# Swap by swap: a nanobody against a DUF4242 protein

The target is a bacterial DUF4242 domain-containing protein.

Target sequence: MPHFIAIHKFHNDAARKTYCSDNGEPISQKEWAEFANTTKENVKCRQEFVGDDIAFCHWEADSKEAVLGWIEELGVNEFISTELHEQWRFSSFYKQSDELRAYKEFD

Starting nanobody, numbered sequentially: EVQLVESGGGVVQPGGSLRLSCAASGFKISIAIMYWYRQAAGIERELIASIAPSGLIKYVDSVKGRFTISRDNSENTMYLQMNSLRAEDTGLYYCAARAYGVGGRANDYWGQGTLVTVSS

Every structure and outcome here comes from computer prediction, not laboratory measurement.

## Round 1: G103→L

Q: Does the G103→L variant hold the target as well as the starting design, our first reference?

A: Yes, about as well in the prediction, so the reference stays. In CDR3, glycine only grazes a largely hydrophobic target patch. Leucine rests against target T18, Y19 and F79, but binder Y100 leaves target W32 and binder A106 leaves target I27, perhaps cancelling any benefit.

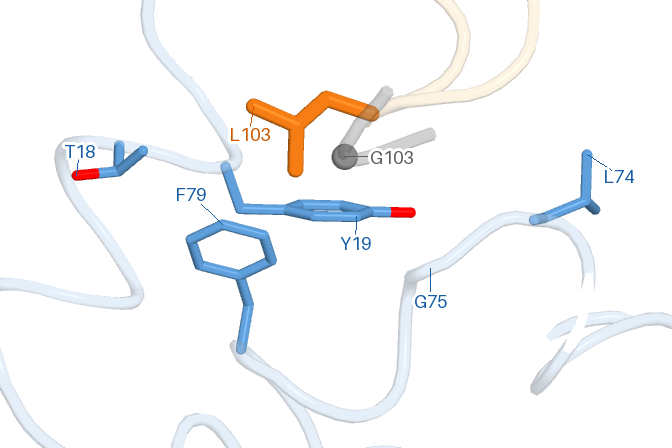
G103→L near target T18, Y19 and F79, with the old residue gray, the new orange and the target blue. Only one of the repeated predictions is pictured each time, with dashes for its possible hydrogen bonds; the text goes by what most predictions agree on, which may be fewer bonds.

## Round 2: G103→S + N107→H

Q: Does G103→S + N107→H give better affinity?

A: No, predicted affinity is poorer. Both original CDR3 residues make only glancing contact, the asparagine with target N23. The variant cannot be placed reliably, so contacts cannot explain the drop.

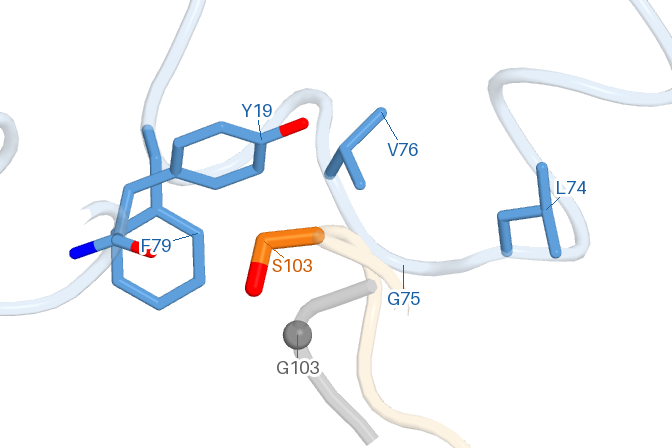
G103→S, overlaid on the reference pose near target Y19, L74 and F79.

## Round 3: G101→W + D108→R

Q: Would G101→W + D108→R make the binder better?

A: Probably not; it looks worse. In the reference's CDR3, G101 skims target E73, L74 and G75, while D108 lies near target E25. Arginine should suit that acid, and tryptophan might crowd the loop, but the variant's position is too uncertain to tell.

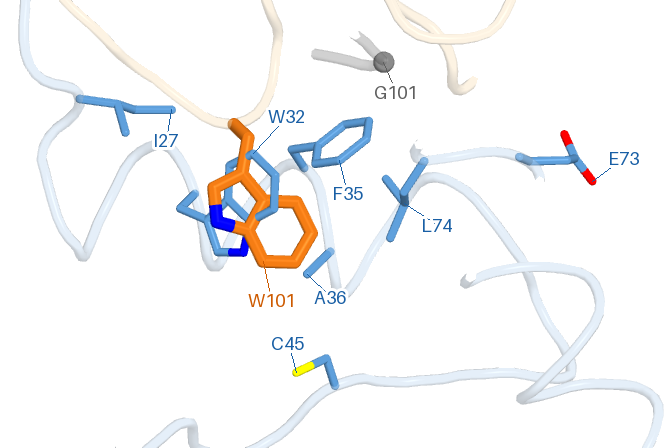
G101→W, overlaid on the reference pose near target W32, F35 and L74.

## Round 4: V102→P + D108→N

Q: True or false: with V102→P + D108→N, the nanobody binds less well.

A: False; it is predicted to bind better and becomes the reference. Valine only brushes target L74, whereas proline nestles against target G75, V76 and F79. Asparagine removes a negative charge beside target E25, and binder K28 gains a hydrogen bond to the backbone of target E73. Better packing and reduced repulsion may both contribute.

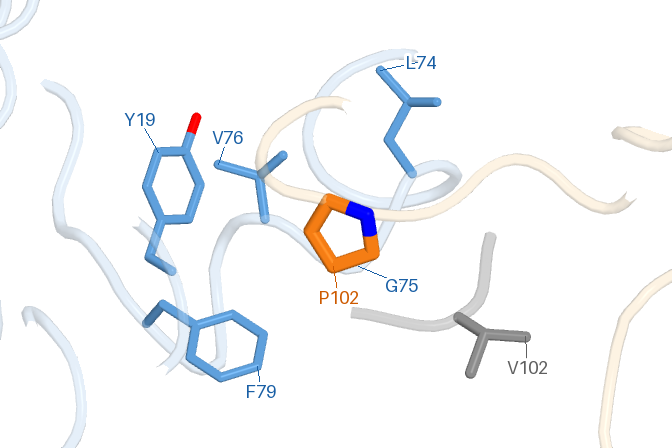
V102→P near target G75, V76 and F79, with the old binder overlaid on the new pose.

## Round 5: G101→I + N107→R

Q: With G101→I + N107→R, does the binder become less sticky?

A: No, it is modelled as stickier, and both swaps carry forward. Isoleucine and arginine each lean on target loop residue N23, and arginine hydrogen-bonds to its backbone. Binder R105 also gains contacts with target D22, G24 and E25, suggesting a fuller grip on this loop.

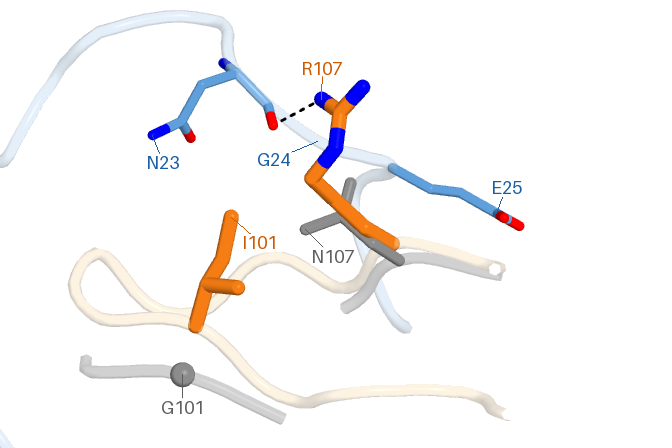
G101→I + N107→R beside target N23, G24 and E25.

## Round 6: G103→S + R107→Y

Q: Does the G103→S + R107→Y variant hold on as well as the reference?

A: Yes, about as well by prediction, and neither swap is kept. Serine meets target Y19 and hydrogen-bonds to target D22. Tyrosine preserves arginine's bond to the target N23 backbone and adds one to neighboring G24. Meanwhile, binder P102 and R105 lose some packing, possibly offsetting these additions.

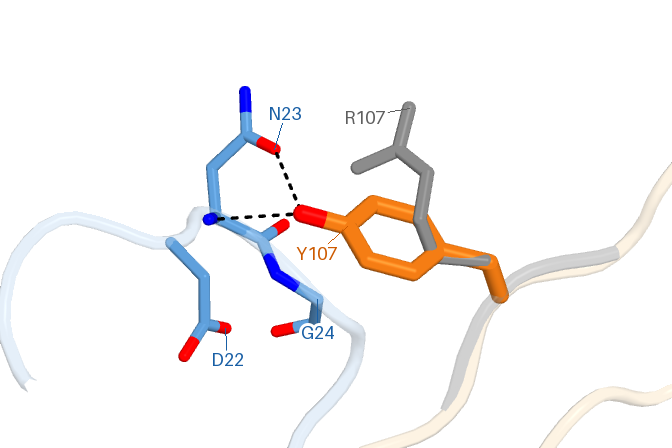
R107→Y beside target D22, N23 and G24.

## Round 7: Y100→R + A106→S

Q: Does Y100→R + A106→S improve affinity?

A: No, computed affinity is far poorer. In the reference's CDR3, Y100 lies against target I27, E31 and F35 and hydrogen-bonds to E31, while binder A106 pairs backbones with target E25. Losing the aromatic ring may be costly, though the variant has no dependable structure to check.

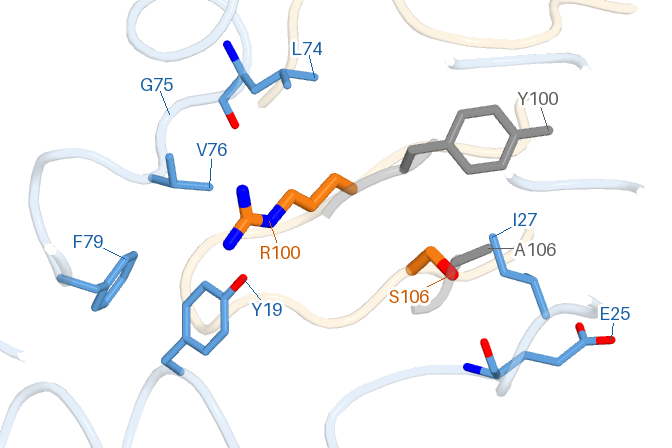
Y100→R + A106→S, overlaid on the reference pose near target Y19, E25 and I27.

## Round 8: G103→S + R105→P

Q: Would G103→S + R105→P improve the binder?

A: Probably not; it looks far worse. CDR3's R105 lies along the target loop, forming a salt bridge with D22 and a hydrogen bond to the G24 backbone. Proline can offer neither and may distort CDR3. The variant's placement is unresolved, as is serine's share of the result.

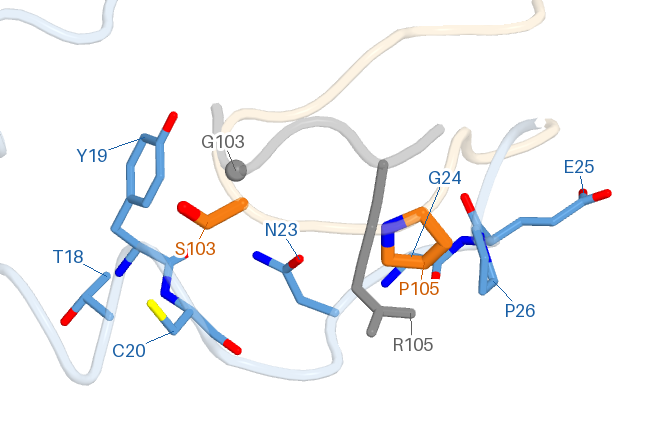
G103→S + R105→P, overlaid on the reference pose near target Y19, G24 and E25.

## Round 9: I31→L

Q: True or false: I31→L weakens binding.

A: False; predicted binding is about equal, so isoleucine stays. Either CDR1 side chain sits against target helix residues F35 and W70, suggesting that this aromatic patch accepts both hydrophobic shapes.

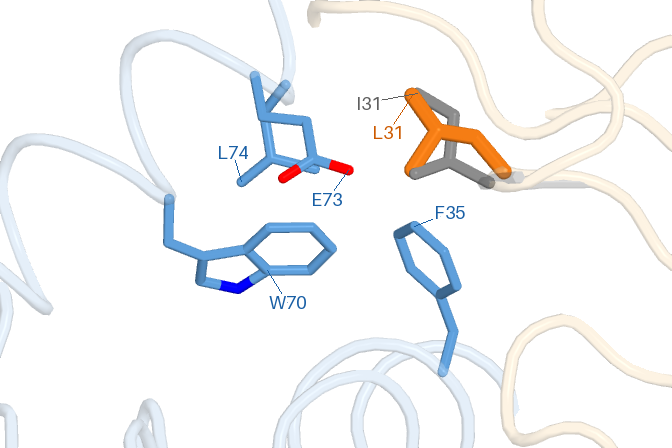
I31→L beside target F35 and W70.

## Round 10: G103→S

Q: Does G103→S alone make the binder less sticky?

A: No, it is predicted to be stickier and becomes the reference. Where glycine hardly reaches target Y19, serine settles against it and hydrogen-bonds to target D22. This apparently outweighs the contacts that binder P102 and R105 give up. It also suggests that R107→Y cancels serine's benefit in round 6.

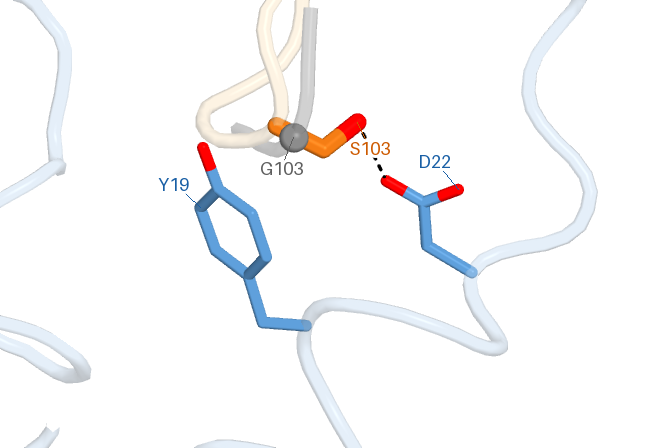
G103→S beside target Y19 and D22.

## Round 11: R107→Y + N108→Y

Q: Does the R107→Y + N108→Y variant keep its hold?

A: No, its predicted hold is far weaker. In the reference, R107 hydrogen-bonds to the target D22 backbone, and binder N108 to target E25. Two bulky rings and a lost positive charge may suit this acidic loop poorly, but no trustworthy arrangement emerges to confirm it.

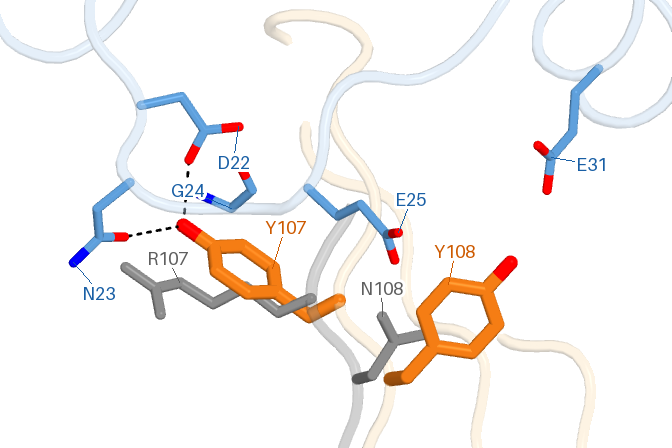
R107→Y + N108→Y near target D22, N23 and E25.

## Round 12: Y100→F + S103→W

Q: Does Y100→F + S103→W give better affinity than the reference?

A: No, modelled affinity is much poorer. Phenylalanine retains tyrosine's packing but lacks the hydroxyl that bonds to target E31. Tryptophan reaches target H8, Y19 and I80 but forfeits serine's bond to target D22. Either missing bond, or the added bulk, could be responsible.

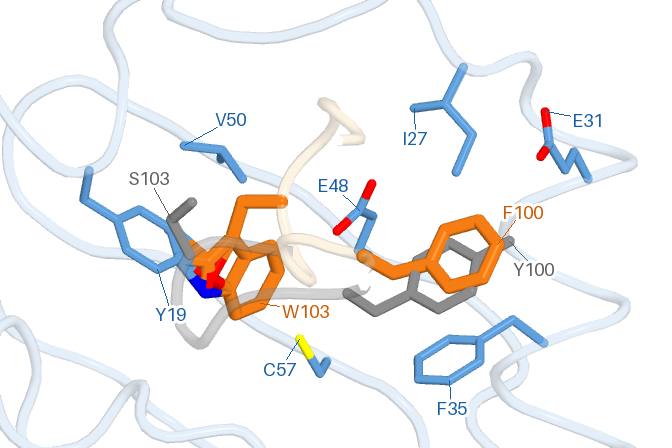
Y100→F + S103→W near target Y19, E31 and F35, with the old binder overlaid on the new pose.

## Round 13: I31→F + R105→N

Q: Would I31→F + R105→N make a better binder?

A: Probably not; it looks worse. Phenylalanine keeps target F35 and W70 and adds E73, whose backbone loses its bond from binder K28. Asparagine replaces the salt bridge to target D22 with a neutral hydrogen bond, plausibly a poorer match for an acidic loop.

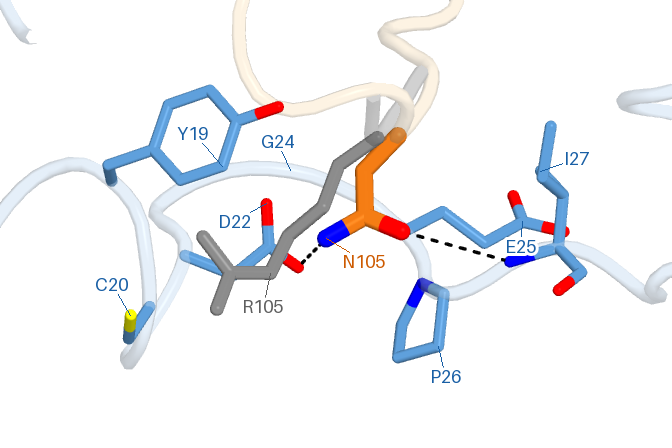
R105→N beside target D22, G24 and E25.

## Round 14: S54→P + R107→W

Q: True or false: with S54→P + R107→W, binding falls below the reference.

A: True, far below in the prediction. In CDR2, proline loosens serine's contact with target T38, and binder P53 comes off target F35. Tryptophan rests on target G24 but drops arginine's bond to the target D22 backbone, while binder S103 also loses its D22 bond. The damage may come from either loop.

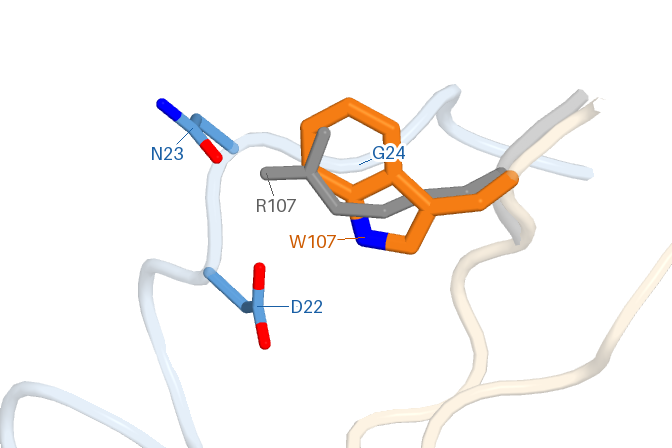
R107→W beside target D22, N23 and G24.

## Round 15: P53→Y + N108→D

Q: Is the P53→Y + N108→D variant less sticky?

A: Yes, it is computed to be much less sticky. Tyrosine keeps proline's contacts with target F35 and T39, adding E34 and a hydrogen bond to the F35 backbone. Aspartate, however, trades a hydrogen bond with target E25 for a like-charge encounter, and binder K28 loses target E73. Repulsion is a plausible cause, though tyrosine may contribute.

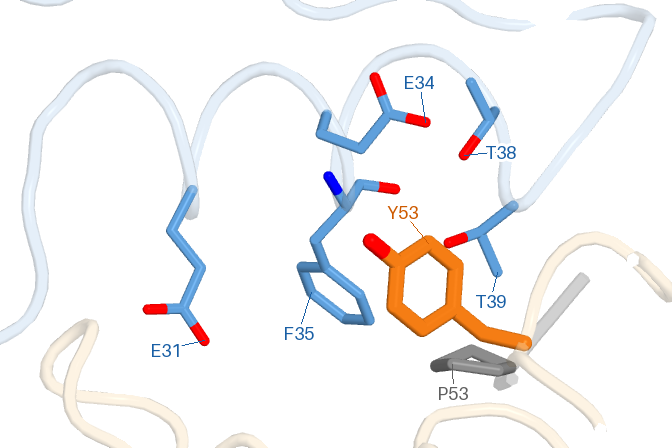
P53→Y beside target E34, F35 and T39.

## Round 16: Y100→W

Q: Does the Y100→W variant hold on as well as before?

A: No, it is expected to hold far less well. Tryptophan still covers target I27, E31 and F35 and even adds W32, but the hydrogen bond to E31 disappears. This lone swap suggests that tyrosine's hydroxyl and fit matter more than extra aromatic surface.

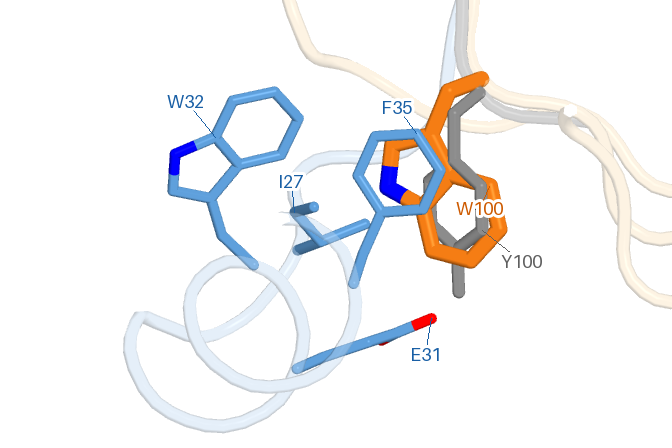
Y100→W among target I27, E31, W32 and F35.

## Round 17: I31→E + S103→K

Q: Does I31→E + S103→K raise affinity?

A: No, predicted affinity falls steeply. Glutamate puts a charge where isoleucine meets target F35 and W70, and lysine is much longer than the serine beside target Y19 and D22. Either could be a mismatch, but how this variant docks is unclear.

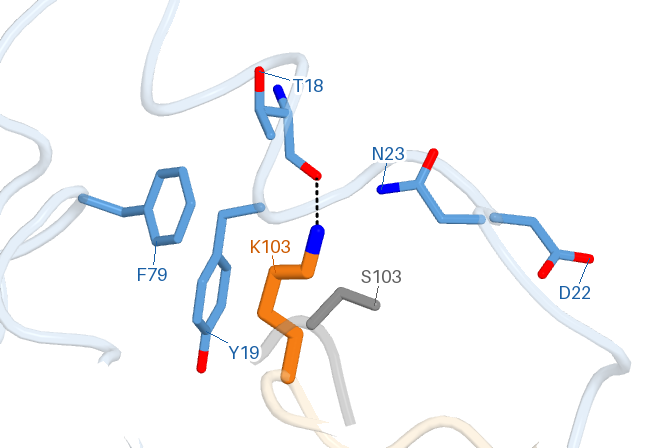
S103→K near target Y19, D22 and F79.

## Round 18: S103→T + R107→H

Q: Would S103→T + R107→H make the binder better?

A: Probably not; it looks far worse. Threonine contacts target T18, Y19 and F79, and histidine bonds to the target N23 backbone. Both original hydrogen bonds to target D22 are gone, and added packing elsewhere apparently fails to compensate.

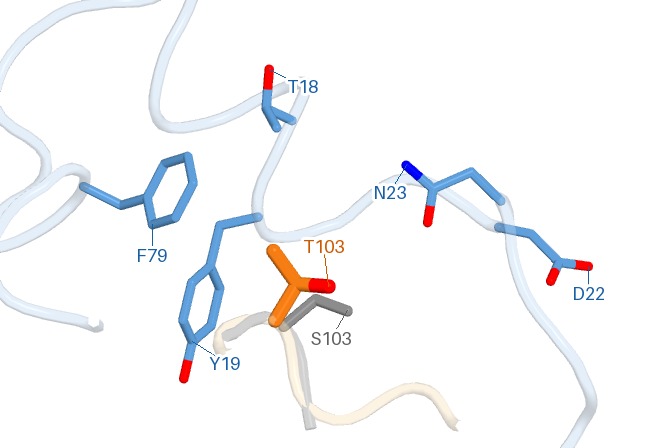
S103→T beside target T18, Y19 and F79.

## What this target wants

The best design is the round 10 variant, predicted to bind far better than the start. It carries G101→I + V102→P + G103→S + N107→R + D108→N.

Final sequence: EVQLVESGGGVVQPGGSLRLSCAASGFKISIAIMYWYRQAAGIERELIASIAPSGLIKYVDSVKGRFTISRDNSENTMYLQMNSLRAEDTGLYYCAARAYIPSGRARNYWGQGTLVTVSS

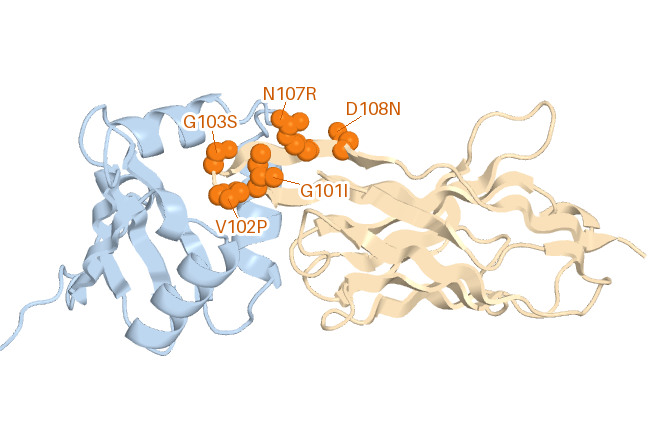
The final complex, with the target pale blue, the binder pale orange and side chains that differ from the start as orange spheres.

The predictions favor a CDR3 that meets the target's acids with positive charges and hydrogen bonds. Binder R98 forms salt bridges with target E25 and E31, and binder R105 with target D22. Serine at binder position 103 and arginine at 107 also bond to D22, while neutral asparagine at 108 suits E25. Position 100 favors tyrosine, which supplies both a ring for packing and a hydroxyl for target E31.

They also favor modestly sized nonpolar side chains nearby: binder isoleucine or leucine 31 against target F35 and W70, binder P53 against target F35 and T39, and binder P102 against target G75 and F79.

The predictions argue against replacing binder Y100. More tentatively, since the evidence comes from paired swaps, they disfavor removing binder R105, placing an acid at 31 or 108, or putting a ring at 107. Extra packing generally seems a poor trade for hydrogen bonds to target D22, E25 and E31.